Target, Cytochrome c domain-containing protein: MPLHERARAAEYLRTAPVIIALMGHTEDVVDQKFSVMGGSALHSDGTYYWRRDTAEYVETYGTRLPSAFMEHGGRTDWHAPSLTDEEIMDIDDFFMSLRTQG

Starting antibody Fv, with heavy (HC) and light (LC) chains each numbered sequentially: VH: QVQLVQSGAEVKKPGSSVKVSCKASGYSLRISYMNWVRQAPGQGLEWIGQINIRLGITNYNAKFQGRVTITVDKSTTTAYMELSSLRSEDTAVYFCAGDGPTGGINLFSYWGQGTTVTVSS VL: DIQMTQSPSSLSASVGDRVTITCKASQDIGSYLAWYQQKPGKAPKFLIYYASYRSWGVPDRFSGSGSGTDFTLTISSLQPEDFATYFCQQFYNYTTTFGQGTKLEIK

Predicted structure:
Amino acid sequence: MPLHERARAAEYLRTAPVIIALMGHTEDVVDQKFSVMGGSALHSDGTYYWRRDTAEYVETYGTRLPSAFMEHGGRTDWHAPSLTDEEIMDIDDFFMSLRTQG
Amino acid sequence: QVQLVQSGAEVKKPGSSVKVSCKASGYSLRISYMNWVRQAPGQGLEWIGQINIRLGITNYNAKFQGRVTITVDKSTTTAYMELSSLRSEDTAVYFCAGDGPTGGINLFSYWGQGTTVTVSS
Amino acid sequence: DIQMTQSPSSLSASVGDRVTITCKASQDIGSYLAWYQQKPGKAPKFLIYYASYRSWGVPDRFSGSGSGTDFTLTISSLQPEDFATYFCQQFYNYTTTFGQGTKLEIK
């Protein structure tokens, strides 16, 4: 992934809302270049969800994201949405239902 | 819009305790952690601790460990910070601060108006 | 704990000036730095996060840069409403810490 595209994708990944917040560091498993506080916390833009440490992998290594996500990012010009309170609650309820169903 | 409204000013004697409240109006789910930050007169900002609003898990600054208790009442969307064994050095404005969904964890998007606590003999 | 040291402690400037404030971390914090603006008697206002991302509604004249240990907040053309105290914050650890503040005064 080209450097300018990495930075835009990383910004998108970081600026989308946090859905599930956790306070544990996760360590870079590739070359030990970074540590992320809350690295297993989840972000979402309403369509996709990802771990908080994903942005660090993209920015540091140019880690490839799925092509559907890259097309989605391109369509939004890499501007993460500002989700409404109702949208955030719906996403949170969805994740809570998955835990209950096991 | 999320607004954080804090309880009124307090004047306390050394050795006593103070409990400051912070009520969130709007959706509490926009805030993952409620934080407490204080500012002594003419000084900078000092983080005291935080509580995960959904899970009740707390993290405290080691400086305050043993003197501070942070709680939340989810039914009223109100967080509380209690500081015990007060000293004159605890005189400060105490703020609650919420992280917002945009930007995320420990990025304080929402702030209460502050509560002045004066500790004097 | 990670110590955050700001420079300068205070400065005087005129409307229209370019102003630069620096913040140094005691260890590498990547881009996990935020900036806040505080006016007297008010709560801090969230300005910049991840060293360079502007919060919603923050004017383009505010910009942040840096990574690792050295960070800069720049106001490209100072406006009357920008006279305030500015704080940096590391959010690399859950035990978040702030710089001591930089007071920006009108000349």

Every structure and binding outcome here was computed rather than measured.

## Candidate 1

The swaps were HC Y33F/N52L/L55F and LC G30R. HC Y33 lay against target A21 and M23, HC N52 grazed A21, and the others had no stable contact. Predicted binding improved, and this became the baseline.

HC F33 kept the tyrosine's contacts, while HC L52 covered target A21, L22 and M23, with HC F55 at the edge. LC R30 formed a salt bridge with target E56, hydrogen-bonded to T60 and the K33 backbone, and rested on F34. Hydrophobic coverage and charge pairing may both have helped.

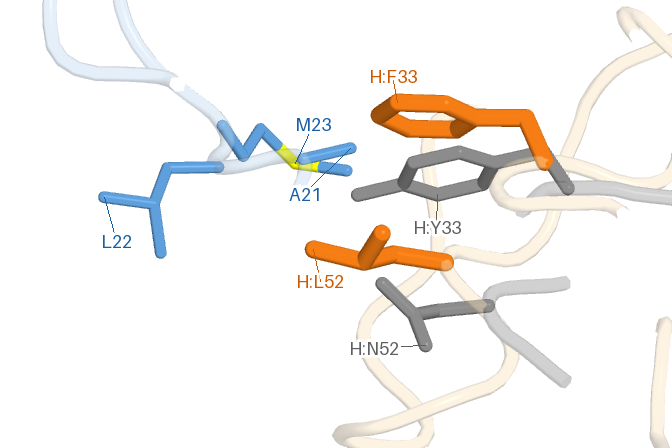
HC Y33F/N52L beside target A21, L22 and M23, with old side chains gray, new ones orange and target residues blue. Each close-up shows one of several predicted models, with close polar atoms joined by dashes; the text counts only contacts that most of the models share.

## Candidate 2

HC R30W was combined with LC Y32N/Y50Q/W56Y. HC R30 had engaged target I19, I88 and D92, LC Y32 target E56, and LC Y50 target R14; LC W56 had no regular partner. The candidate ranked far lower. It could not be placed reliably, perhaps because several established contacts were disturbed together.

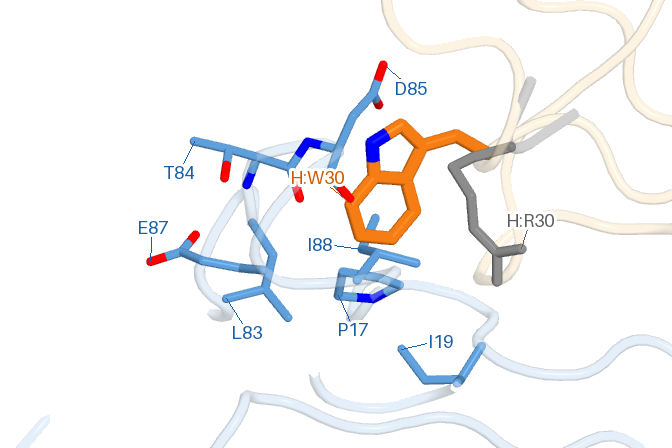
HC R30W overlaid on the baseline pose near target I19, D85 and I88.

## Candidate 3

HC I105V shortened a side chain nestled against target A21, M37 and R52. The predicted effect was strongly negative. No dependable pose emerged, though the result suggested that isoleucine's extra carbon helped fill this site.

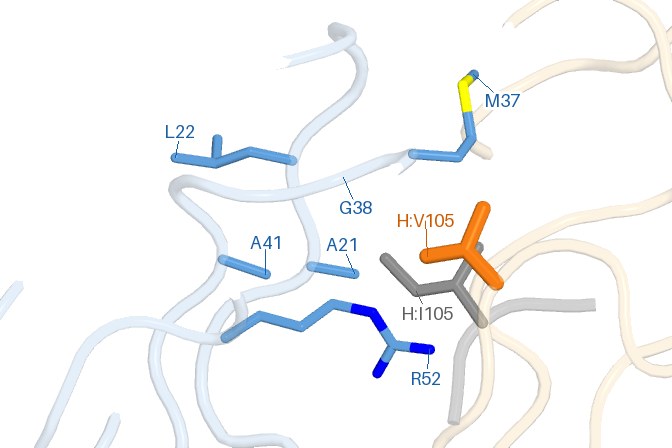
HC I105V among target A21, M37 and R52.

## Candidate 4

HC S28Y/F33I/G104D came with LC W56N. HC F33 had covered target A21 and M23, HC S28 skimmed D85, and HC G104 skimmed V18 and R52; LC W56 made no lasting contact. Predicted binding was essentially unchanged, and the baseline stayed.

HC D104 gained a salt bridge to target R52, but HC I33 retained only M23, and the other new residues found no partner. Gains and losses may have cancelled.

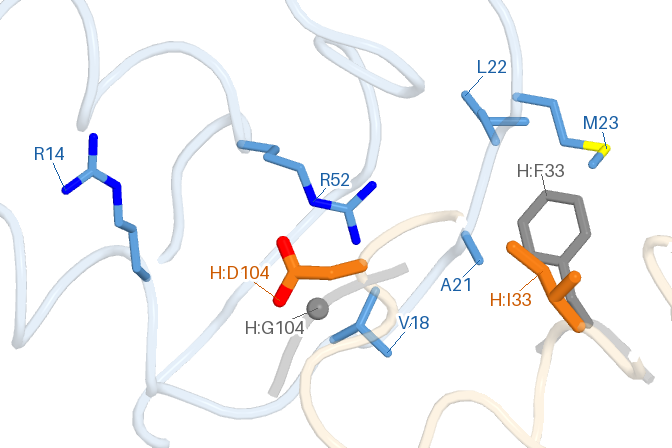
HC F33I/G104D with target A21, M23 and R52.

## Candidate 5

HC G103R replaced a glycine that lightly touched target R14, T15, A16, V18 and H43. The calculation strongly disfavored it and gave no trustworthy pose. Arginine probably lacked room, or distorted a loop that relied on glycine's flexibility.

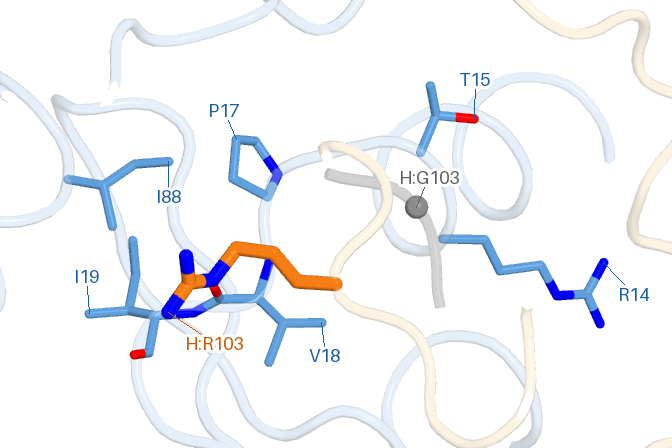
HC G103R superimposed on the baseline pose near target R14, T15 and V18.

## Candidate 6

HC R30V replaced the arginine that paired with target D92, leaned on I88 and hydrogen-bonded to the I19 backbone. Predicted binding was greatly reduced. Valine rested against target D85 and M89 without polar bonds, and some LC contacts also disappeared. This acidic stretch seemed to suit a long, positive side chain.

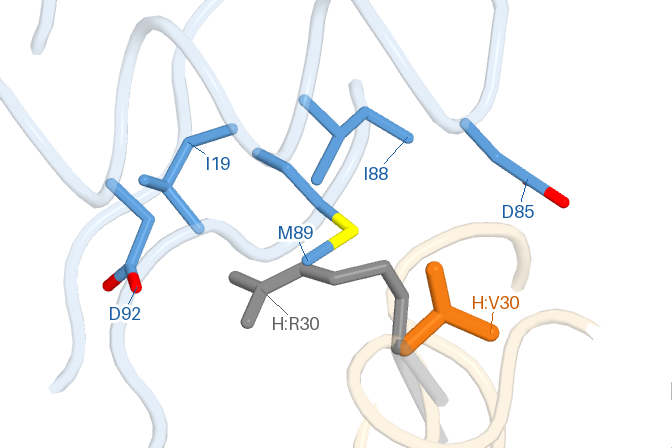
HC R30V near target I19, D85, M89 and D92.

## Candidate 7

The swaps were HC I57E/T102R and LC S31K. Of the old residues, only HC I57 had a consistent contact, with target M23. The candidate ranked higher and became the baseline.

HC E57 still lay against target M23, HC R102 hydrogen-bonded to S82, and LC K31 formed a salt bridge with E59. Longer side chains reaching unused polar partners plausibly explained the gain, though no swap was tested alone.

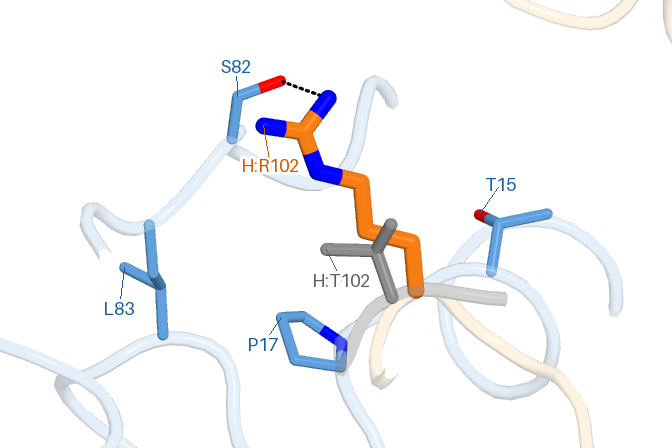
HC T102R with target T15, P17, S82 and L83.

## Candidate 8

HC P101R/G103R/L107G accompanied LC Y53K. HC P101 had bonded backbone to backbone with target V18 and touched I88, while HC G103 brushed R14, T15 and R52. LC Y53 hydrogen-bonded to target E11, and HC L107 had no stable partner. The result was expected to be a much weaker binder.

HC R101 kept the backbone bond and paired with target D92, but the pose moved and packing was lost around A21, L22 and M23. LC K53 scarcely reached target E11. HC G103R, already disfavored alone, was a likely contributor.

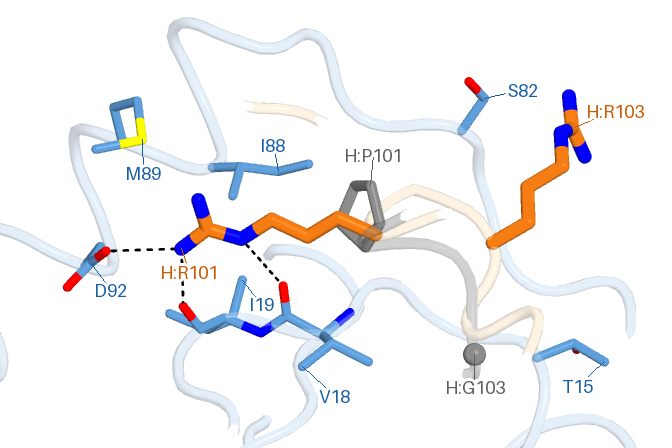
HC P101R/G103R near target T15, V18, I88 and D92.

## Candidate 9

HC E57N was joined by LC Y32D/N93D/Y94G. HC E57 had touched target M23, LC Y32 had bonded to E56, and LC N93 had grazed H25 and M37. LC Y94 spread across target M23, G24, H25 and M37, hydrogen-bonding to nearby backbone. Predicted binding was reduced.

HC N57 kept its contact, but LC D32 sat close to negatively charged target E56, and LC G94 left only glancing contacts. Repulsion and lost aromatic packing were both plausible causes.

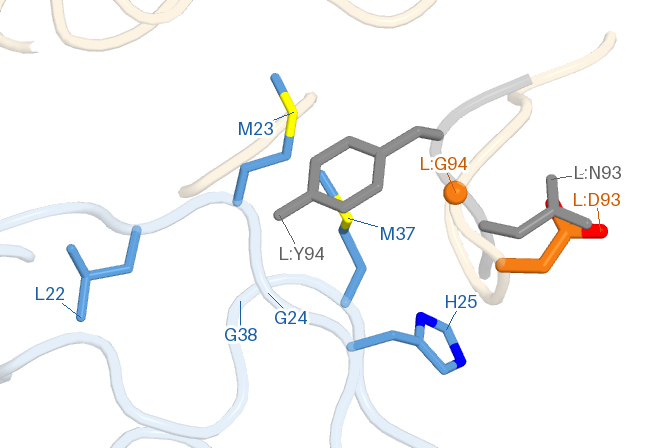
LC N93D/Y94G beside target M23, H25 and M37.

## Candidate 10

HC R54V/I105D was paired with LC Y32R. HC R54 had met target D92 and M96, HC I105 target A21, M37 and R52, and LC Y32 target E56. This candidate ranked far below the baseline, with its placement uncertain. Removing the D92 salt bridge and putting charge into a largely nonpolar site could each have been costly.

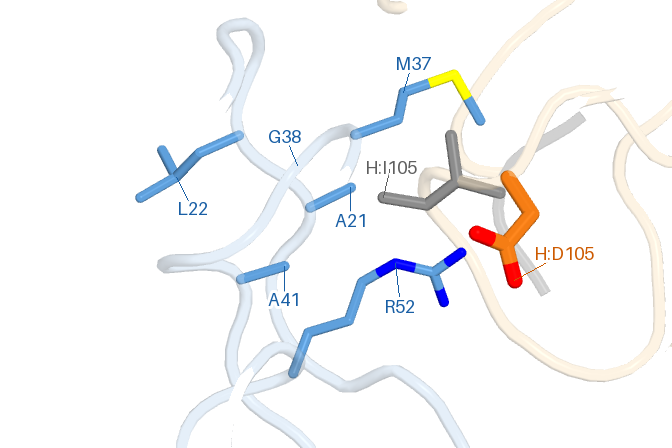
HC I105D overlaid on the baseline pose among target A21, M37 and R52.

## Candidate 11

The swaps were HC F55L/G103L/I105V and LC R30Y. HC F55 had rested on target L22, HC G103 had skimmed R14, T15 and R52, and HC I105 had contacted A21, M37 and R52. LC R30 engaged target F34, E56 and T60. Predicted binding fell sharply.

LC Y30 lost the salt bridge, and HC L55 and V105 packed less extensively. A backbone hydrogen bond from HC L103 to target R52 apparently could not compensate.

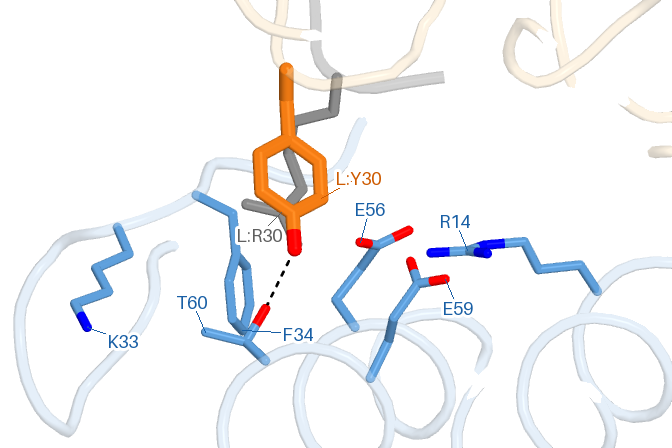
LC R30Y with target F34, E56 and T60.

## Candidate 12

HC I105V was tried alone on the newer baseline, where isoleucine still met target A21, M37 and R52. The predicted effect was negative, though milder than in candidate 3. Valine retained only target M37, supporting the idea that it was too short to span the site.

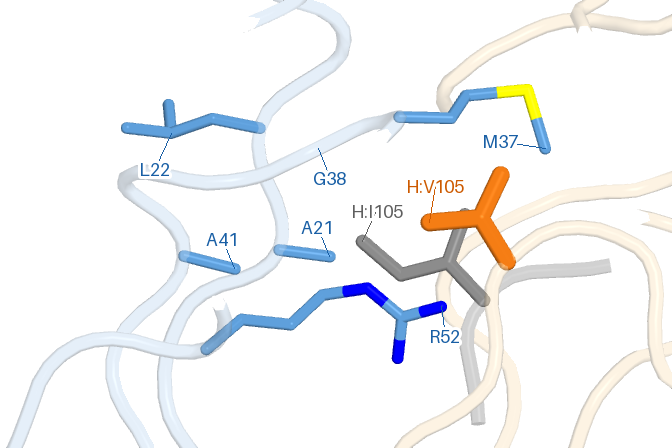
HC I105V near target A21, M37 and R52.

## Candidate 13

HC L52V trimmed the leucine lying across target A21, L22 and M23. It was heavily disfavored by the calculation. Valine reached only M23, and LC Y94 lost contacts with the same target loop. Leucine's reach seemed to matter beyond hydrophobicity alone.

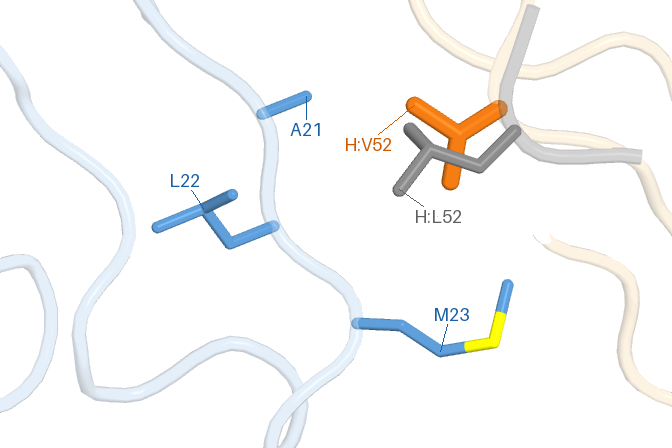
HC L52V beside target A21, L22 and M23.

## Candidate 14

HC Y27H changed a ring that rested on target D85. The candidate ranked about level with the baseline and was not kept. Histidine hardly reached D85, suggesting that this packing contributed little.

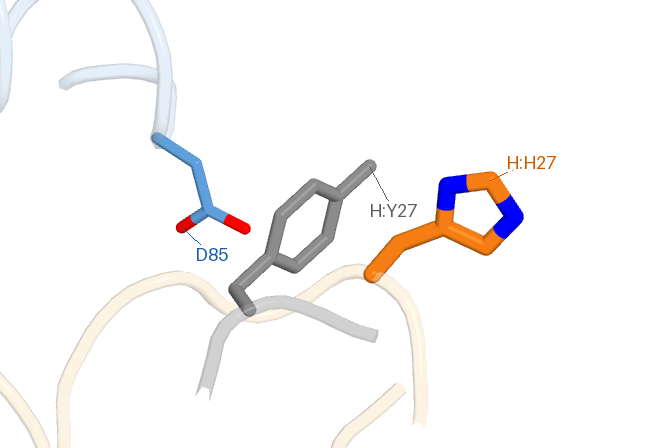
HC Y27H next to target D85.

## Candidate 15

LC Y53N replaced a tyrosine that lay against target E11 and hydrogen-bonded to it. The calculation favored the swap, and it was kept. Asparagine preserved the bond, and LC Y49 settled onto target T15, although LC Y94 lost hydrogen bonds to the target backbone. A smaller polar residue may have fitted better, but the contacts did not clearly explain the gain.

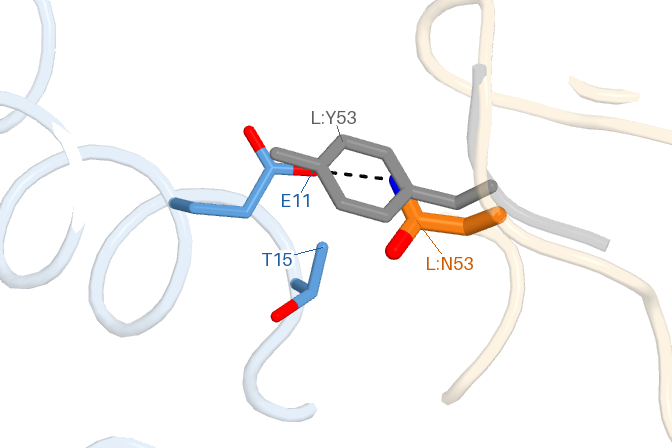
LC Y53N with target E11 and T15.

## Resulting design

Candidate 15 was the best overall and was expected to be a much stronger binder than the start. It carried HC Y33F/N52L/L55F/I57E/T102R and LC G30R/S31K/Y53N, and its interface was predicted with confidence.

Sequence: VH: QVQLVQSGAEVKKPGSSVKVSCKASGYSLRISFMNWVRQAPGQGLEWIGQILIRFGETNYNAKFQGRVTITVDKSTTTAYMELSSLRSEDTAVYFCAGDGPRGGINLFSYWGQGTTVTVSS VL: DIQMTQSPSSLSASVGDRVTITCKASQDIRKYLAWYQQKPGKAPKFLIYYASNRSWGVPDRFSGSGSGTDFTLTISSLQPEDFATYFCQQFYNYTTTFGQGTKLEIK

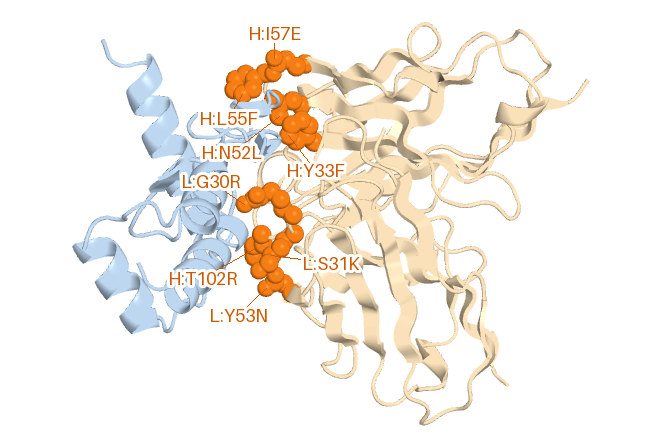
The whole final complex, with the target pale blue, the binder pale orange and side chains changed from the start as orange spheres.

## What the predictions favored

The predictions favored hydrophobic side chains long enough to cover target A21, L22, M23 and M37. HC L52 and I105 had the clearest support, with aromatic HC F33, HC F55 and LC Y94 around them. Nearby, HC P101 bonded to the target V18 backbone, and HC 103 was best left as glycine.

Around that core, the favored designs placed positive residues against target acids: HC R30 and R54 toward D85 and D92, and LC R30 toward E56, with LC K31 able to reach E59. Only HC R30 was tested alone. Neutral hydrogen bonders suited LC 32 and 53, facing target E56 and E11.

The calculation disfavored valine at HC 30, 52 or 105, bulk at HC 103, and a combination that put an acid beside target E56 while stripping LC Y94. New salt bridges brought no predicted gain in candidates that also lost core packing.